The target was a YlxR domain-containing protein from Chloroflexota. Its site lay toward the C-terminus, where an alanine-rich helix, part of another helix and the adjoining loops offered both nonpolar surface and charged side chains.

Target sequence: MAATQPARRKHTPQRTCIVCRGQFDKRRLTRIVRTPDAGVLVDPTGKRNGRGAYLCDQPACWAKVIRHAGILNQALNAAVTEAELAAIAADPRRPTGSEVE

Starting nanobody (VHH) sequence: QVQLVESGGGLVQAGDSLRLACAASGITGKLVAMGWFRQAPGKEREYIARIFMIVDATYYADSVKGRYTISRDNAKNTAYLQMNSLKPEDTANYYCAAEALRLSGDSGSLNFYWGQGTQVTVSS

Predicted structure:
Amino acid sequence: MAATQPARRKHTPQRTCIVCRGQFDKRRLTRIVRTPDAGVLVDPTGKRNGRGAYLCDQPACWAKVIRHAGILNQALNAAVTEAELAAIAADPRRPTGSEVE
Amino acid sequence: QVQLVESGGGLVQAGDSLRLACAASGITGKLVAMGWFRQAPGKEREYIARIFMIVDATYYADSVKGRYTISRDNAKNTAYLQMNSLKPEDTANYYCAAEALRLSGDSGSLNFYWGQGTQVTVSS
């Protein structure tokens, strides 16, 4: 063992953002899930059953997912509805300063 | 055609309260958020309060925090702004704003709409 590494913080798994493909601490990401019976929704706790995708906290990534719902459809093998996308856009974890002005 | 109609403005004295309302009609997508801007004479427009229409989340500018409360009635597509402890510097034209999402195929858009404004004048 050459050099002593700094003490690692309590482990949090890394996940990849479906838009920018960056890896982030899972706690900095928002999980969007296709549930078996409740459609596509934001899963803040990460505990819902279903196929999931992760979205980082960058405004550009949220804007892109909203403008191009095909990103979610492909990642989740889903057909995201207008109501589902509106609920994602209304989620408080969406960063402010998005360019809808 | 989307329309935002503000009401409840007027002339009041410092320390008074007012309640503004904004009713949205003609929304063709999903109403995501409503909010209020104000513009005093000779000043830039200031974003002062916002409420999300699907989840229970709000925003306030520091200039009004603690004195103003935004609320909603989803059945009426209406937002309300309760303004307490009014000061002469709150004098402004108050504009309602709304954010709506439409999805066509895979193409989403967030569209932003403005009302005509309602004047609030606070005399000392």

All structures and effects on binding were computed, with a model rating each interface, and none was measured. Residues are numbered sequentially along each chain, not by an antibody scheme.

At the start, the binder's CDR1 and CDR2 loops lay along the target from E82 to P92, while CDR3 reached across to the stretch around target I66. Each trial altered the running best, initially this design.

## Trial 1: K30D and L101Y

With K30D in CDR1 and L101Y in CDR3, the design scored far below the start. Binder K30 had rested on target E82, A83 and A86, and binder L101 on target L85 and A86. Aspartate may have repelled E82, but the variant could not be placed reliably, and neither replacement could be blamed alone.

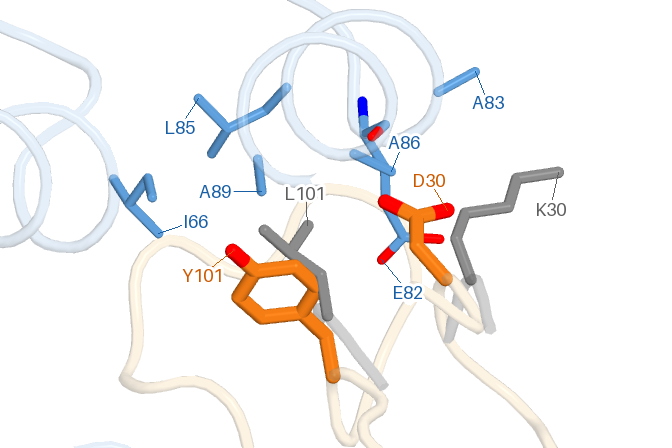
K30D and L101Y are laid onto the earlier pose near target E82, L85 and A86, with old side chains gray, new ones orange and target residues blue. Each close-up shows one of several predicted models, with close polar atoms joined by dashes; the text counts only contacts that most of the models share.

## Trial 2: K30Y and R102K

Pairing K30Y with R102K in CDR3 gave a design predicted to bind worse than the start. Tyrosine covered the same target residues as the original lysine, and binder position 102 still only grazed target E82. These contacts did not explain the decline.

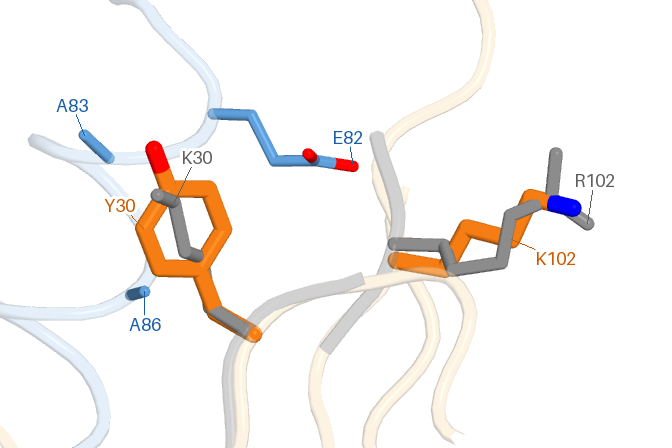
K30Y and R102K are shown beside target E82, A83 and A86.

## Trial 3: A33K, L101F and D106G

The modelled interface improved with A33K in CDR1 and L101F and D106G in CDR3, and all three entered the running best. Binder F101 kept leucine's contacts with target L85 and A86 and also reached I66 and E82, suggesting that the larger ring better filled the space between the helices.

Binder G106 retained the backbone hydrogen bond to target A69 but gave up contact with G70 and N73. Binder K33 brought a positive charge near target R94, while a similar approach by binder R50 disappeared. The ring was a plausible source of the gain, although it was not tested alone.

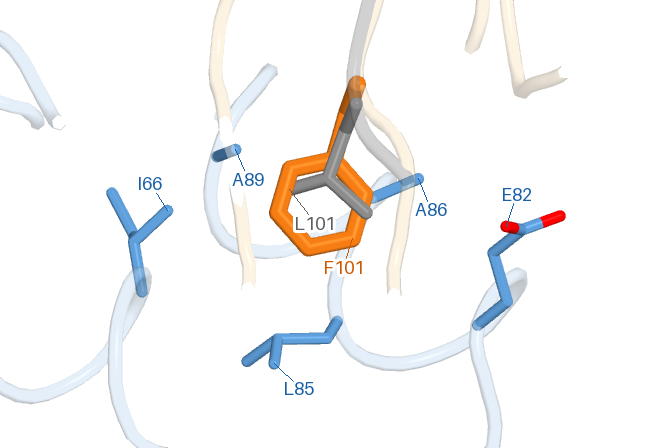
L101F is shown among target I66, E82, L85, A86 and A89.

## Trial 4: V55N and L103P

V55N in CDR2 and L103P in CDR3 were computed to be strongly unfavorable together. Binder N55 lost valine's packing against target P92. Binder L103 had touched target A69 and formed a backbone hydrogen bond to target E82, whereas proline made no lasting contact. Proline lacks an amide hydrogen and restricts the backbone, which may have contributed to the accompanying shift in pose. New contacts, including a salt bridge from binder K33 to target E99, did not compensate.

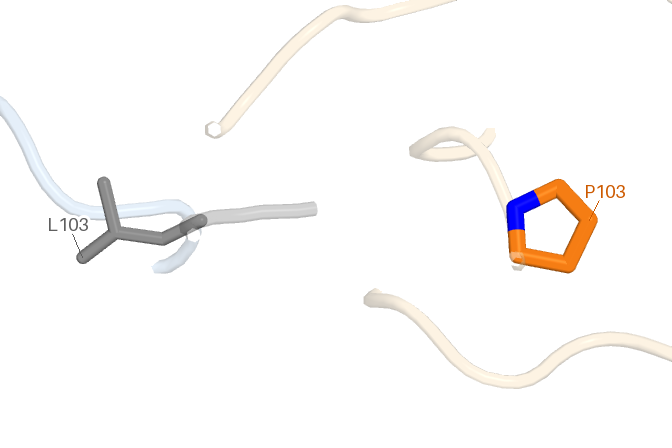
L103P is shown with the old binder laid onto the new pose.

## Trial 5: F52Y

The single CDR2 replacement F52Y scored above the running best and was carried forward. Both rings lay against target A90 and P92, where the helix gives way to a loop. The added hydroxyl may have suited this partly polar edge, but no new contact accounted for the gain.

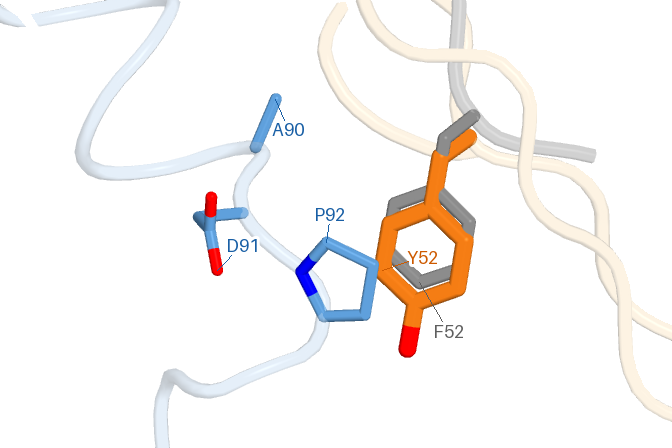
F52Y is shown next to target A90, D91 and P92.

## Trial 6: G106N, L110A and F112I

G106N, L110A and F112I, all in CDR3, left the modelled interface about as good as before and were not kept. Binder N106 added packing against target A69 and a hydrogen bond to N73, while binder A110 lost most of leucine's contact with target I66. Binder position 112 remained at the fringe of target E101. A gain and a loss may have cancelled, or each may have been small.

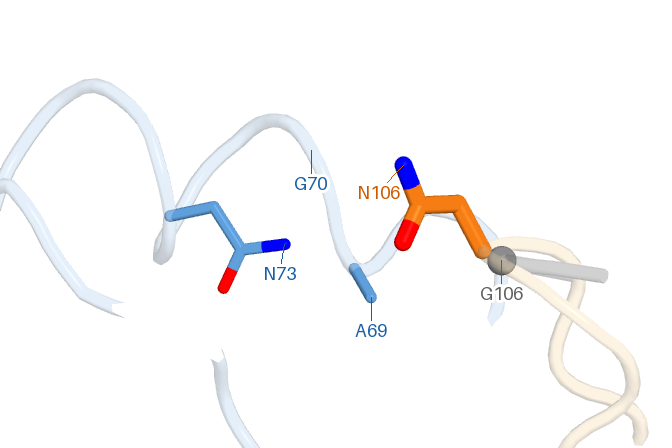
G106N is shown with target A69, G70 and N73.

## Trial 7: K30Y and S107I

A design carrying K30Y and the CDR3 replacement S107I was predicted to bind better, and it became the running best. Binder Y30 again covered target E82, A83 and A86. Binder I107 only brushed target R67, as serine had, and now H68 as well. Since K30Y had been part of an unfavorable pair in trial 2, the difference could have come from its partner or from the replacements adopted in between.

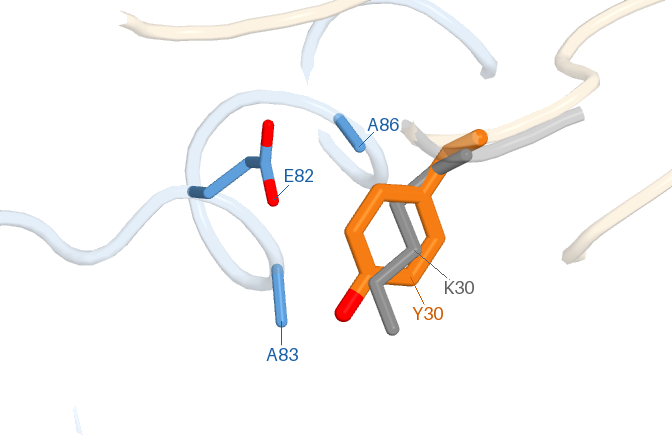
K30Y is shown against target E82, A83 and A86.

## Trial 8: G106S

G106S scored about level with the running best, so glycine stayed. Both residues formed the hydrogen bond to target A69. That bond joined backbone to backbone, which probably explained why the side chain mattered little.

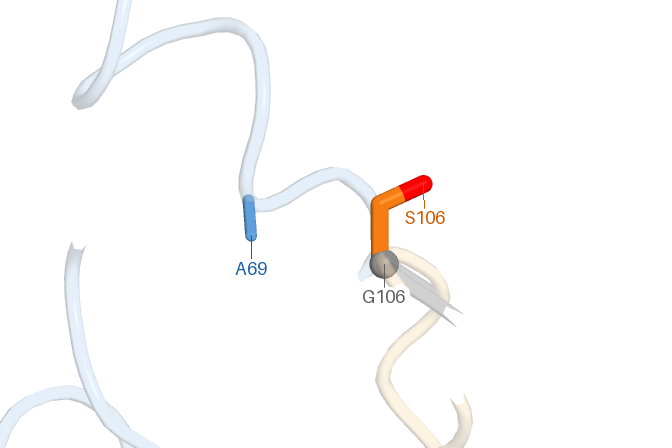
G106S is shown beside target A69.

## Trial 9: E99V, G108E and L110V

The modelled interface deteriorated sharply with E99V, G108E and L110V in CDR3. Binder E99 had formed a salt bridge with target R94, G108 a backbone hydrogen bond with target R67, and L110 a nonpolar contact with target I66. Valine could not supply the salt bridge, and glutamate may have crowded the space left by glycine. Without a dependable pose for the variant, the cause remained uncertain.

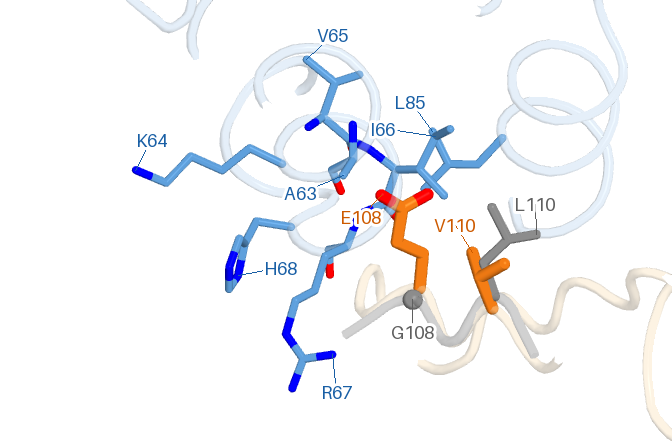
G108E and L110V are laid onto the earlier pose near target I66, R67 and H68.

## Trial 10: Y30W, Y52F and A97V

Y30W, Y52F and A97V together scored below the running best. Binder W30 kept its packing and added a hydrogen bond to target E82, and F52 still met target A90 and P92. At the base of CDR3, V97 lost a faint contact with target V100. Undoing the favorable replacement of trial 5 probably contributed to the decline.

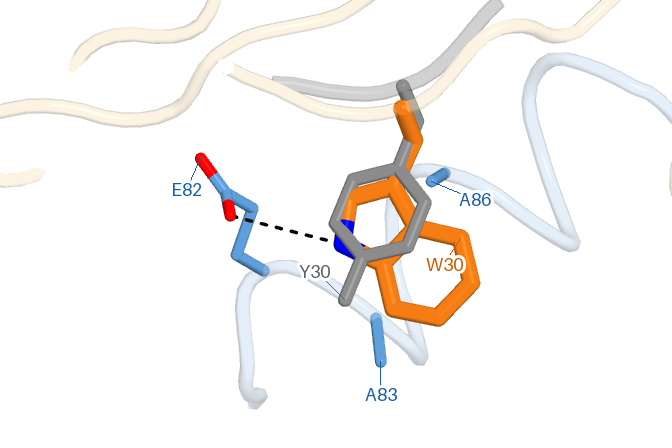
Y30W is shown with target E82, A83 and A86.

## Trial 11: F112N

Predicted binding was essentially unchanged by F112N, which was not adopted. In the running best, binder F112 lay against target E99 and V100, and asparagine kept only the V100 contact. An aromatic ring therefore seemed dispensable beside the target's tail.

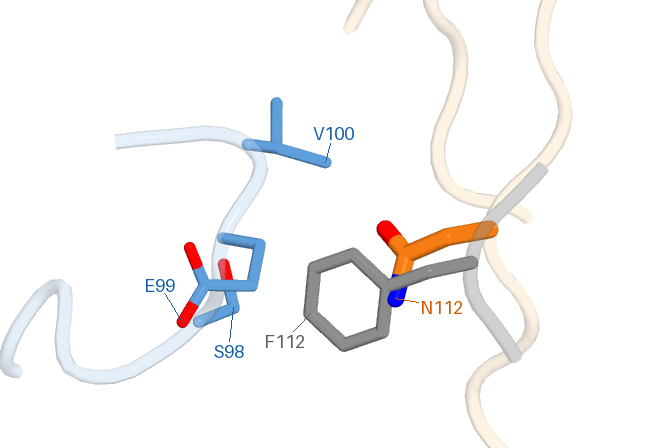
F112N is shown near target S98, E99 and V100.

## Trial 12: R102H, G106H and L110E

The CDR3 combination of R102H, G106H and L110E was computed to be unfavorable. Yet binder H102 gained a hydrogen bond to target E82, H106 kept the backbone bond to target A69, and E110 formed a salt bridge with target R94 while still touching I66. The contacts alone did not explain the result, though removing water from glutamate beside a nonpolar residue may have cost more than the bridge returned.

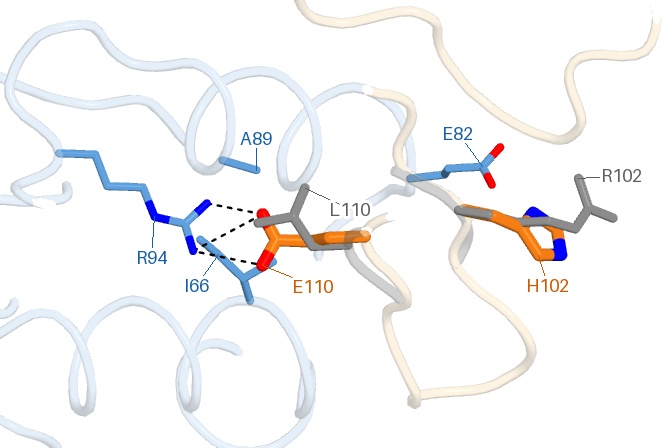
L110E and R102H are shown with target I66, E82, A89 and R94.

## Trial 13: A57F and L110N

With A57F in CDR2 and L110N, the design was predicted to bind far worse. Binder F57 met target P92 just as alanine had. Binder N110, however, only skimmed target I66, A89 and R94, and binder F101 lost contact with target E82. Weaker nonpolar packing was a possible cause, but alanine at position 110 had been tolerated in trial 6, so asparagine's polarity or the bulk of F57 may have mattered more.

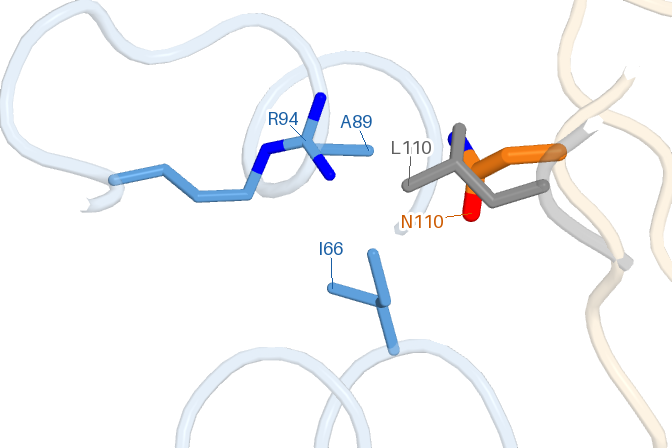
L110N is shown among target I66, A89 and R94.

## Trial 14: G106I and I107L

G106I and I107L were computed to be roughly neutral, and the running best stood. Binder I106 preserved the backbone bond to target A69, and L107 touched target R67 and H68 as lightly as isoleucine had. Neither new side chain appeared to engage the target much.

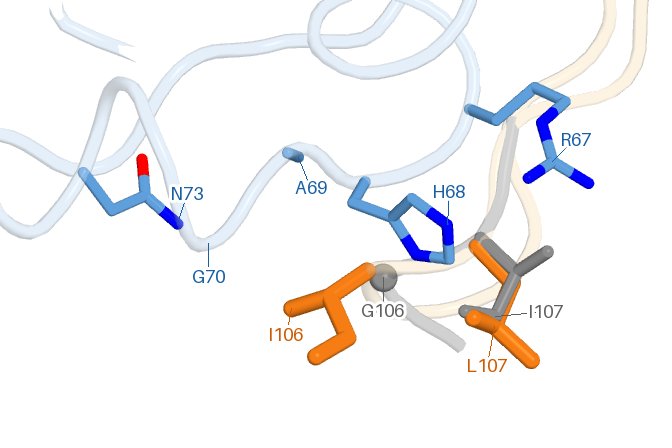
G106I and I107L are shown along target R67, H68, A69, G70 and N73.

## Trial 15: E99D, G106D and L110N

The variant with E99D, G106D and L110N scored far below the running best. Binder D99 kept the negative charge but lost the salt bridge to target R94, presumably because aspartate is one methylene shorter. Binder N110 exchanged packing against target I66 for a hydrogen bond to R94, while D106 held the backbone bond to target A69. Positions 99 and 110 were the likelier causes, though their shares could not be separated.

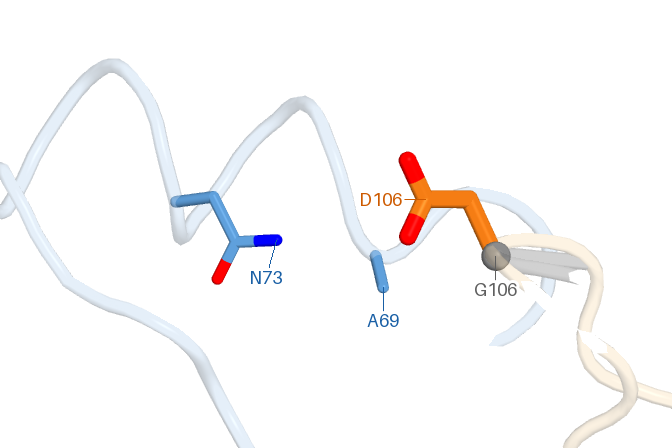
G106D is shown beside target A69 and N73.

## Trial 16: R50F, Y52V and L110D

R50F and Y52V in CDR2, together with L110D, made the modelled interface deteriorate greatly. Binder F50 lost a marginal contact with target T96, V52 scarcely reached target A90, and binder I54 and A57 came away from target A86 and P92, respectively. Binder D110 left target I66 for a salt bridge with R94. The new charge pair apparently could not offset so much lost packing.

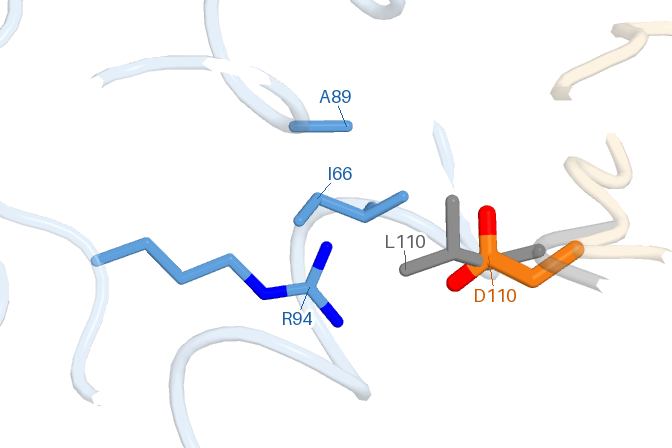
L110D is shown with target I66, A89 and R94.

## Trial 17: Y52Q

On its own, Y52Q was predicted to worsen binding. Glutamine made only glancing contact with target A90 and P92, and binder V55 also lost its contact with P92. A flexible polar side chain thus seemed a poor substitute for a ring, whose flat face can lie against proline.

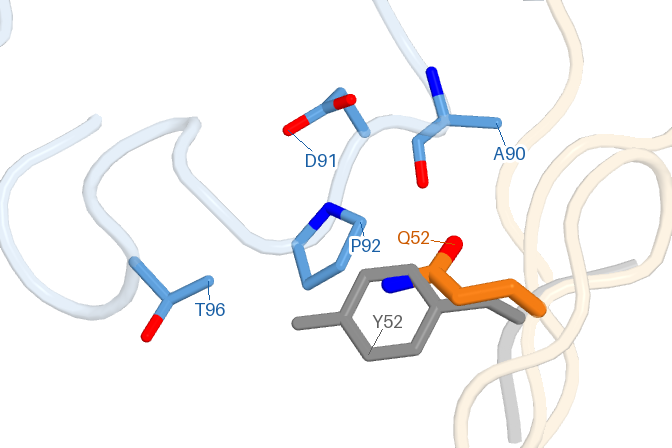
Y52Q is shown near target A90, D91, P92 and T96.

## Trial 18: Y52F and R102M

Y52F combined with R102M scored below the running best. Binder F52 retained the contacts with target A90 and P92, M102 remained at the edge of target E82, and binder L103 gained packing against target L85. These contacts revealed no cause, but the result agreed with the preference for tyrosine in trial 5. A cost from R102M could not be excluded.

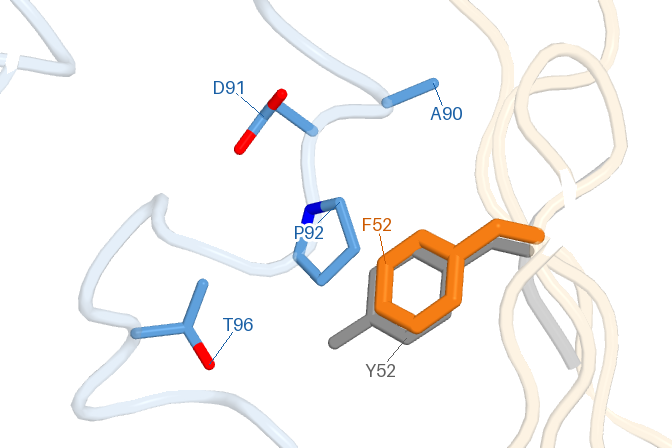
Y52F is shown beside target A90, D91, P92 and T96.

## Trial 19: F101K

The single replacement F101K was computed to be highly unfavorable. Lysine touched target I66 and R67 and formed a salt bridge with E82, but it abandoned L85 and A86. Binder Y30, I54 and V55 also lost contact with target A83, A87 and P92, respectively. Nonpolar packing at position 101 therefore appeared to help seat the neighboring loops.

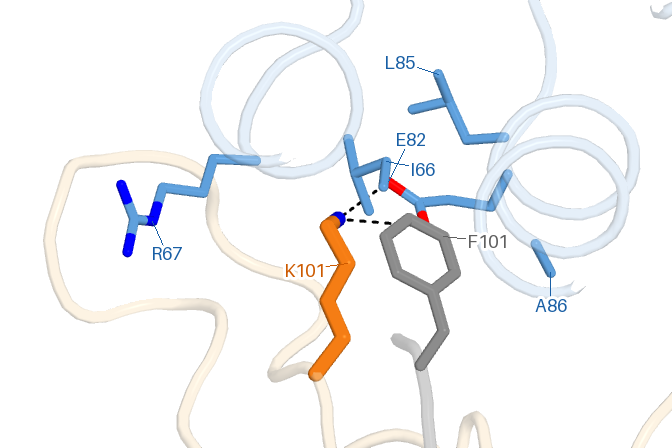
F101K is shown among target I66, R67, E82, L85 and A86.

## The final design and the target's preferences

The best design overall came from trial 7. It carried K30Y, A33K, F52Y, L101F, D106G and S107I, and was predicted to bind far better than the start, with a confidently modelled interface.

Final sequence: QVQLVESGGGLVQAGDSLRLACAASGITGYLVKMGWFRQAPGKEREYIARIYMIVDATYYADSVKGRYTISRDNAKNTAYLQMNSLKPEDTANYYCAAEAFRLSGGIGSLNFYWGQGTQVTVSS

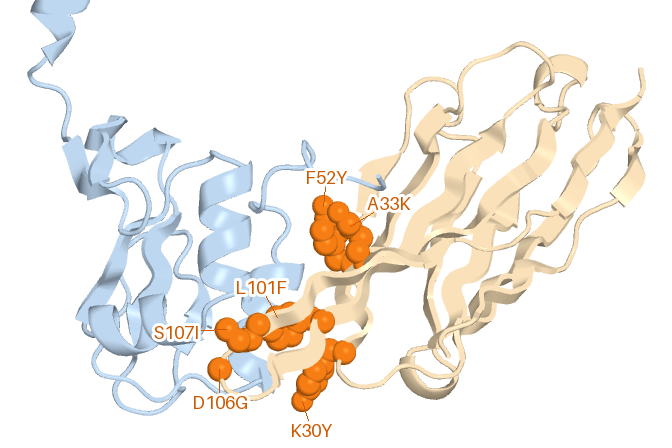
The final complex is shown with the target pale blue, the binder pale orange and the side chains that differ from the start as orange spheres.

The predictions favored a binder that covered the target's alanine-rich helix with nonpolar and aromatic side chains. The clearest evidence concerned binder position 101, where phenylalanine spanned target I66, L85 and A86 and far outscored lysine, and position 52, where tyrosine outscored phenylalanine and glutamine against target A90 and P92. Binder Y30, V32, I54, V55 and A57 completed this surface.

Combined replacements suggested, less firmly, keeping glutamate at binder position 99 to reach target R94, a nonpolar residue such as leucine at 110 beside target I66, and the backbone hydrogen bonds of binder L103 and G108. Binder positions 106 and 112 tolerated varied side chains.

The predictions disfavored lysine at binder position 101 and loss of the ring at 52, along with designs containing aspartate at 30, proline at 103, or polar or acidic residues at 110. Added salt bridges and hydrogen bonds repeatedly failed to improve designs that had given up nonpolar packing.